# Designing a minibinder against a Cytophagales AIG2-like protein

The target was a gamma-glutamylcyclotransferase AIG2-like domain-containing protein from Cytophagales, or possibly one domain of it.

Target sequence: MSPYLFAYGFLKRKYHGNEKTRTPPFEHRYVSSGTLPGEIYRVDVFPGVIYEVNSKELVHGEIFELLAPEESFRILDRYENALPLVQLDPDYERRLRPIKTDQGILECWVYEYLKPVNPATKINSGSF

Starting binder: MTREELEKIVRAKTAKFRALSAILISGKGLSEDEWYDKLEEYLSVAESYTYKEKILYNELFVNR

Predicted structure:
Amino acid sequence: MSPYLFAYGFLKRKYHGNEKTRTPPFEHRYVSSGTLPGEIYRVDVFPGVIYEVNSKELVHGEIFELLAPEESFRILDRYENALPLVQLDPDYERRLRPIKTDQGILECWVYEYLKPVNPATKINSGSF
Amino acid sequence: MTREELEKIVRAKTAKFRALSAILISGKGLSEDEWYDKLEEYLSVAESYTYKEKILYNELFVNR
């Protein structure tokens, strides 16, 4: 099981330590930035990613190594399954995907959005 | 509580929820601190839905 998480939303370092985001604590170390072929959309106030192996577009994010992966994914799966916060069915599921870094390809878990997206909410920069 | 009373509560909460969403998505005229304050308000509204209210929310706005 890969211990690597590709974070493209509120789990990125710029949001760390801000209690108002209500992101859960998890044991990690920062590895590097990276890119995923695909598109990133705003789903309400949260981002959602659609992976596409042949995409000309890139999603920019950060790779974390989870130091206690089984516990951390249990916590993160519960957190991601609460998004969007009012809907009852989970909108995200994690998949193992190739993330490009300056040191090569690293297989990381990515929380991918499962529902149809509104094309007008696409984040054209690839970065949330 | 009747179905009609529950629906009125859900519609009022949802109107507030979507207004906060629009403010957060726009970010217009907000400092970084103000944006995070609005995010906290948004999350509090989302958490305020009871389970019955979430069921009705999904019937009215998600599964229609």

All structures and binding outcomes here were computed rather than measured.

## Step 1

The binder received aspartate in place of Ile25 and asparagine in place of Tyr42. Ile25 had touched target Arg42 and Asp44, while Tyr42 had hydrogen-bonded to target Asp44 and covered Val45 and Phe46. The predicted call: worse. No reliable pose emerged, so lost nonpolar contact was only a possible explanation. The starting design remained the baseline.

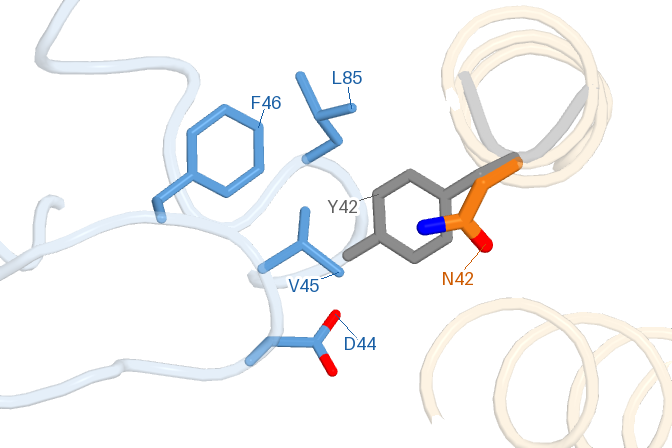
Asparagine in place of Tyr42, overlaid on the earlier pose, with the old side chain gray, the new one orange, and target Asp44, Val45 and Phe46 blue. Dashes in these pictures mark polar contacts in a single prediction; the discussion ignores those that don't recur across predictions.

## Step 2

Serine went in place of Tyr49, a binder loop residue resting on target Val86. Computationally, this binder bound less favorably than the baseline and was dropped. Ser49 only grazed target Leu85, suggesting that a small polar side chain could not cover the nonpolar Val86.

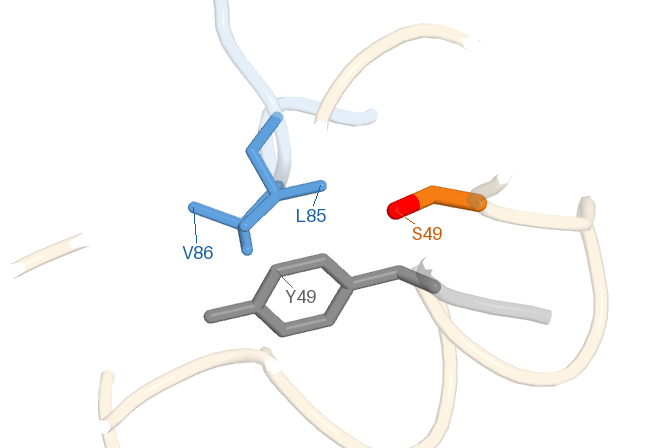
Serine in place of Tyr49, with target Leu85 and Val86.

## Step 3

Methionine in place of Leu24 came with isoleucine in place of Tyr49. The originals had touched target Val45 and Val86, respectively. Predicted affinity showed a loss, and the baseline stood. Both replacements kept those partners, but binder Leu43 lost target Leu85 and binder Lys54 lost target Leu88. Either change may have disturbed nearby packing.

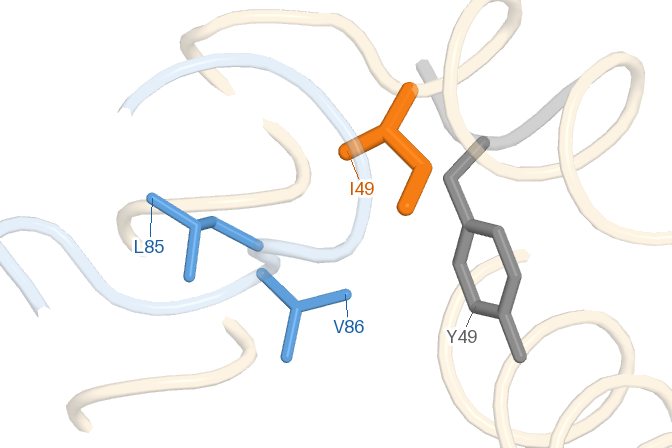
Isoleucine in place of Tyr49, with target Leu85 and Val86.

## Step 4

The binder's second helix took methionine in place of Leu39, which had touched target Phe10 and Thr21, and aspartate in place of Glu40, which had touched target Lys20. Modelled affinity probably rose, and this variant became the baseline.

Met39 kept the old contacts and also reached target Val45 and Phe46, while Asp40 added a salt bridge to target Arg22. A flexible side chain filling nonpolar space and a new charge pair could each have helped.

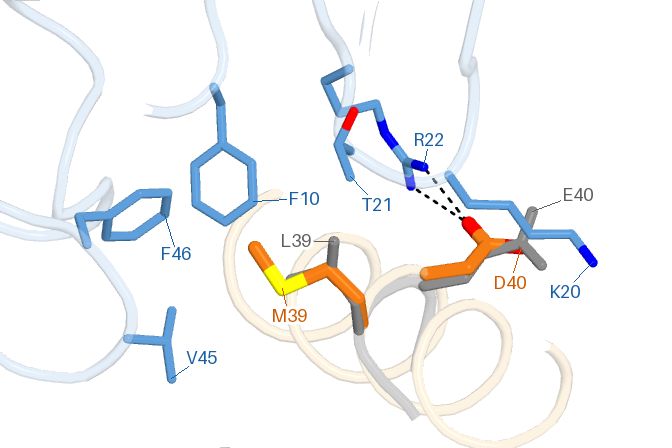
Methionine in place of Leu39 and aspartate in place of Glu40, with target Phe10, Arg22, Val45 and Phe46.

## Step 5

Next came phenylalanine in place of Met39 and lysine in place of Tyr42. Both old residues had touched target Val45 and Phe46, with Tyr42 also hydrogen-bonding to target Asp44. With this pair, affinity was expected to fall sharply, so neither was kept. The binder could not be placed with confidence. A rigid ring may have crowded the patch, or a charge may have been costly to bury there.

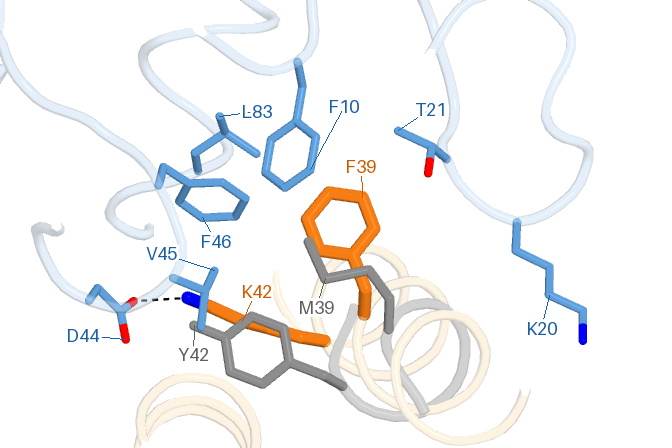
Phenylalanine in place of Met39 and lysine in place of Tyr42, with target Phe10, Asp44, Val45 and Phe46.

## Step 6

This step put leucine in place of Trp35, which had touched target Phe10, and tryptophan in place of Tyr57, which had touched target Val86. The predicted call: far worse, leaving the baseline unchanged. Leu35 made no lasting contact, and although Trp57 reached target Val86 and Gln87, binder Met39 lost target Phe46. Lost aromatic packing or added bulk could have been responsible.

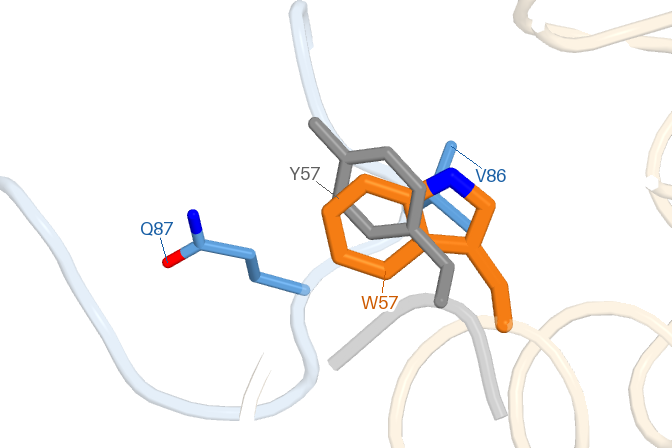
Tryptophan in place of Tyr57, with target Val86 and Gln87.

## Step 7

The only change was glutamate in place of Leu43, which had sat against target Thr21, Arg22 and Leu85 from the second helix. Computationally, this binder bound far less favorably than the baseline and was discarded. Glu43 touched target Pro84 instead, and binder Met39 lost target Phe10 and Thr21. Despite the nearby arginine, this spot apparently did not suit a carboxylate.

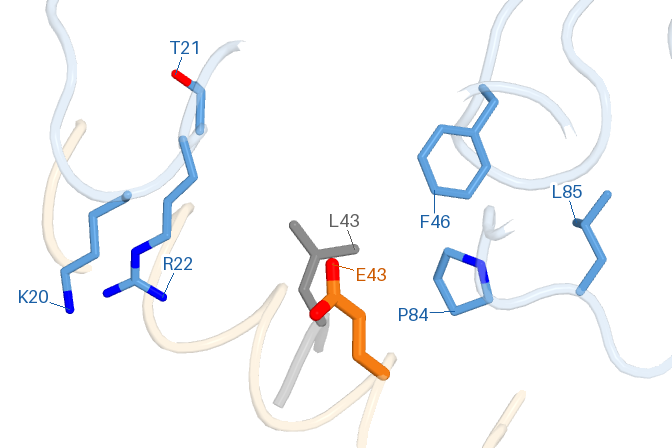
Glutamate in place of Leu43, with target Thr21, Arg22, Pro84 and Leu85.

## Step 8

Leucine went in place of both Phe17, in the first helix, and Val62, in the third. They had touched target Val86 and Gln87, respectively. The result was a predicted affinity gain and a new baseline.

Leu17 only brushed Val86, while Leu62 kept Gln87. Binder Arg64 gained a salt bridge to target Asp91 but also approached the like-charged target Lys115. The bridge may have helped, though the contacts did not clearly explain the gain.

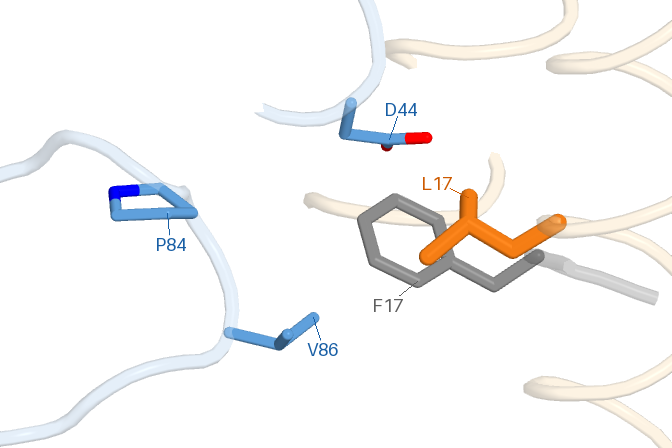
Leucine in place of Phe17, with target Asp44, Pro84 and Val86.

## Step 9

The first helix took glycine in place of Ser21, which had hydrogen-bonded to target Asp44. Modelled affinity probably stayed level with the baseline, which kept serine. Gly21 merely skimmed target Val45, suggesting that the hydrogen bond contributed little overall.

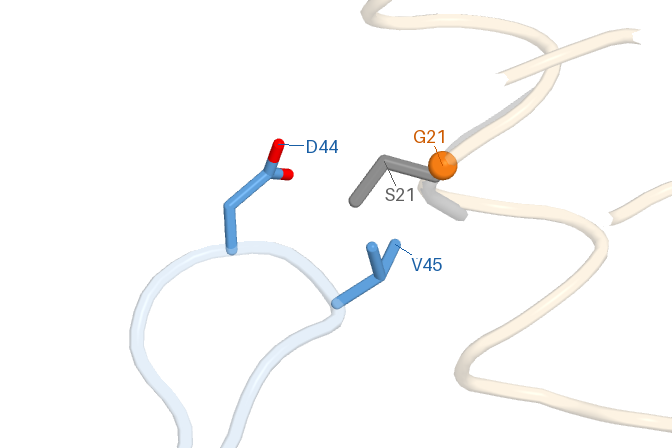
Glycine in place of Ser21, with target Asp44 and Val45.

## Step 10

Methionine was tried in place of Leu43, the neighbor of target Thr21, Arg22 and Leu85. With this change, affinity was expected to hold steady, and leucine stayed. Met43 lost Thr21 but retained the other partners, so a similarly sized nonpolar side chain seemed sufficient.

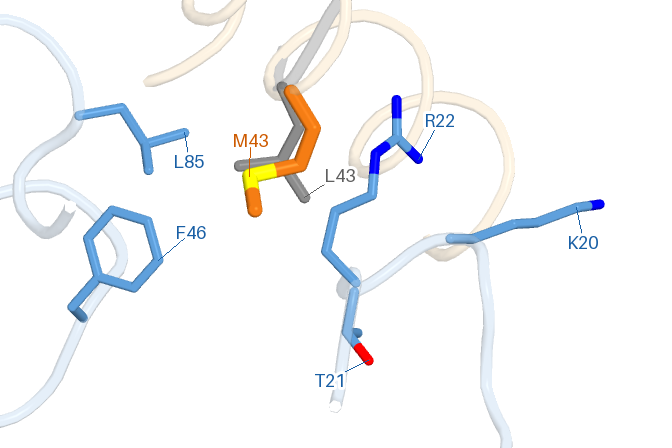
Methionine in place of Leu43, with target Thr21, Arg22 and Leu85.

## Step 11

Valine in place of Leu43 was paired with methionine in place of Tyr49. The leucine had touched target Thr21, Arg22 and Leu85, and the tyrosine target Val86. The predicted call: worse, so the baseline held.

Met49 kept Val86 and Val43 lost Thr21, a loss that methionine had tolerated. Binder Asn58 also lost its hydrogen bond to the backbone of target Leu88. Valine's poorer fit in a helix or the missing ring at position 49 might have mattered.

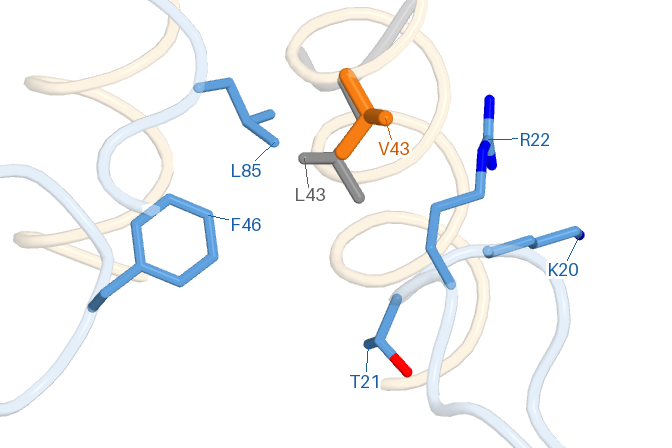
Valine in place of Leu43, with target Thr21, Arg22 and Leu85.

## Step 12

Phenylalanine in place of Tyr49 removed the hydroxyl from the ring lying against target Val86. Computationally, this binder bound comparably to the baseline, which retained tyrosine. Phe49 still touched Val86. Alongside the serine, isoleucine and methionine variants, this suggested that the ring mattered more than its hydroxyl.

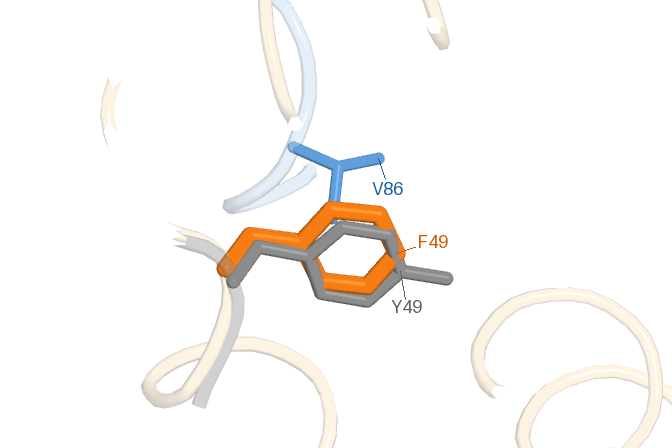
Phenylalanine in place of Tyr49, with target Val86.

## Step 13

Tyrosine went in place of Glu47 and glutamate in place of Arg64. The originals had formed salt bridges with target Arg22 and Asp91, respectively. The variant showed a predicted affinity loss and was set aside.

Tyr47 lay against target Arg22 and Leu85, Glu64 found no stable partner, and binder Asn58 lost its hydrogen bonds to the target backbone. The new packing probably could not repay the lost polar interactions.

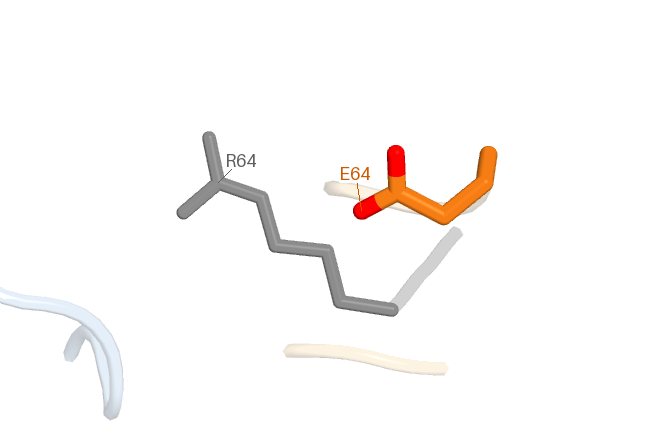
Glutamate in place of Arg64, with the old binder overlaid on the new pose and no target residue near enough to draw.

## Step 14

The binder took valine in place of Ile25, which had touched target Arg42, and arginine in place of Lys54, which had touched target Leu88. Modelled affinity probably matched the baseline, and neither change was kept. Both contacts survived, and Arg54 added contact with target Val86 and a hydrogen bond to the backbone of target Gln87. Loss of binder Arg64's salt bridge may have offset these additions.

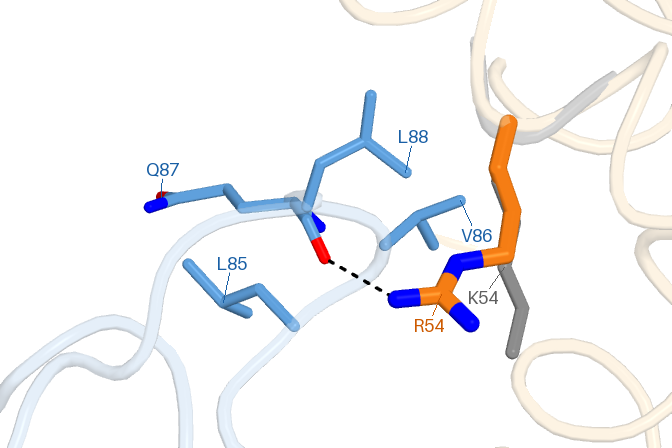
Arginine in place of Lys54, with target Val86, Gln87 and Leu88.

## Step 15

Glutamate in place of Leu43 came with aspartate in place of Ser44. The leucine had touched target Thr21, Arg22 and Leu85, and the serine had hydrogen-bonded to that arginine. With both changes, affinity was expected to fall far below the baseline, which stood. No trustworthy pose was found, but step 7 suggested that the glutamate alone could account for the drop.

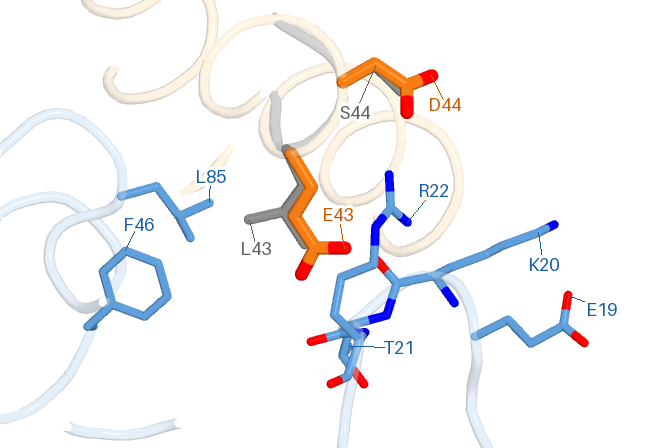
Glutamate in place of Leu43 and aspartate in place of Ser44, overlaid on the earlier pose, with target Thr21, Arg22 and Leu85.

## Step 16

Arginine went in place of Glu32, which had grazed target Lys14, and phenylalanine in place of Tyr57, which had touched target Val86. The predicted call: far worse, and both were dropped. Without a dependable pose, the cause stayed unclear. Repulsion from the target lysine and loss of the tyrosine hydroxyl were both candidates.

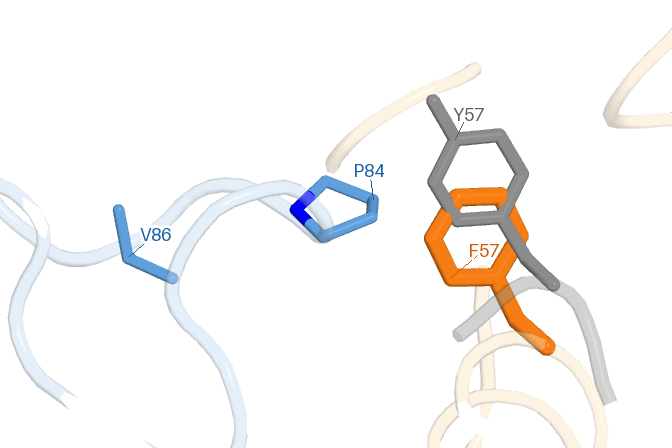
Phenylalanine in place of Tyr57, with target Pro84 and Val86.

## Step 17

Tyrosine was tried in place of Leu43, which had touched target Thr21, Arg22 and Leu85. Computationally, this binder bound more favorably than the baseline and replaced it.

Tyr43 kept those partners, reached target Phe46 and hydrogen-bonded to the backbone of Thr21, although binder Ser44 lost its bond to target Arg22. The ring probably extended the packing that leucine and methionine offered, while adding a polar contact without glutamate's charge.

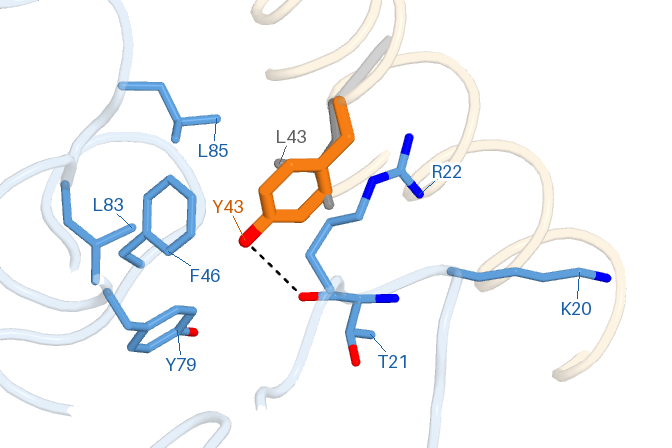
Tyrosine in place of Leu43, with target Thr21, Arg22, Phe46 and Leu85.

## The resulting design and what the predictions favored

The best design came from step 17 and was predicted to bind far better than the start, with a confidently modelled interface. Its new residues were Leu17, Met39, Asp40, Tyr43 and Leu62.

Final sequence: MTREELEKIVRAKTAKLRALSAILISGKGLSEDEWYDKMDEYYSVAESYTYKEKILYNELFLNR

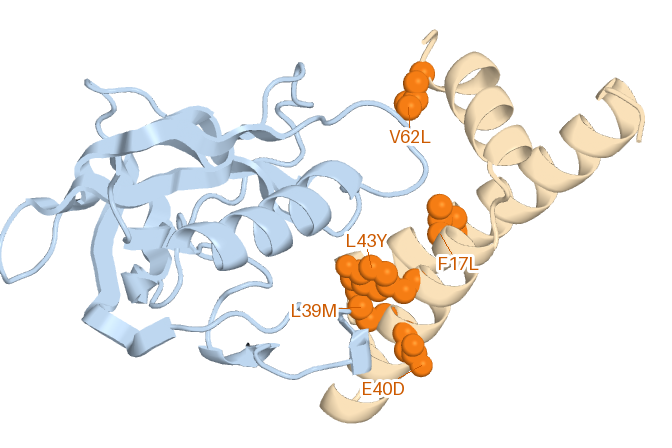
The final complex, with the target pale blue, the binder pale orange and side chains that differ from the start as orange spheres.

The predictions favored a second helix that covered target Phe10, Thr21, Val45, Phe46 and Leu85 with large uncharged side chains: aromatic Trp35 and Tyr42, flexible Met39, and Tyr43 with its bond to the target backbone. Only Tyr43's benefit was isolated by a single change. Around this core, the binder's acidic Asp37, Asp40 and Glu47 paired with target Lys20 and Arg22.

Along the target loop from Val86 to Asp91, the favored binder offered an aromatic ring at position 49, Tyr57, hydrogen bonds from Asn58 to the target backbone, nonpolar Leu62 and basic Arg64. Binder positions 21, 25 and 54 tolerated modest changes.

The clearest things to avoid were glutamate at binder position 43 and serine at 49. Variants that replaced Trp35, Tyr42 or Tyr57 were also predicted to bind worse, though each carried a second change that could have shared the blame.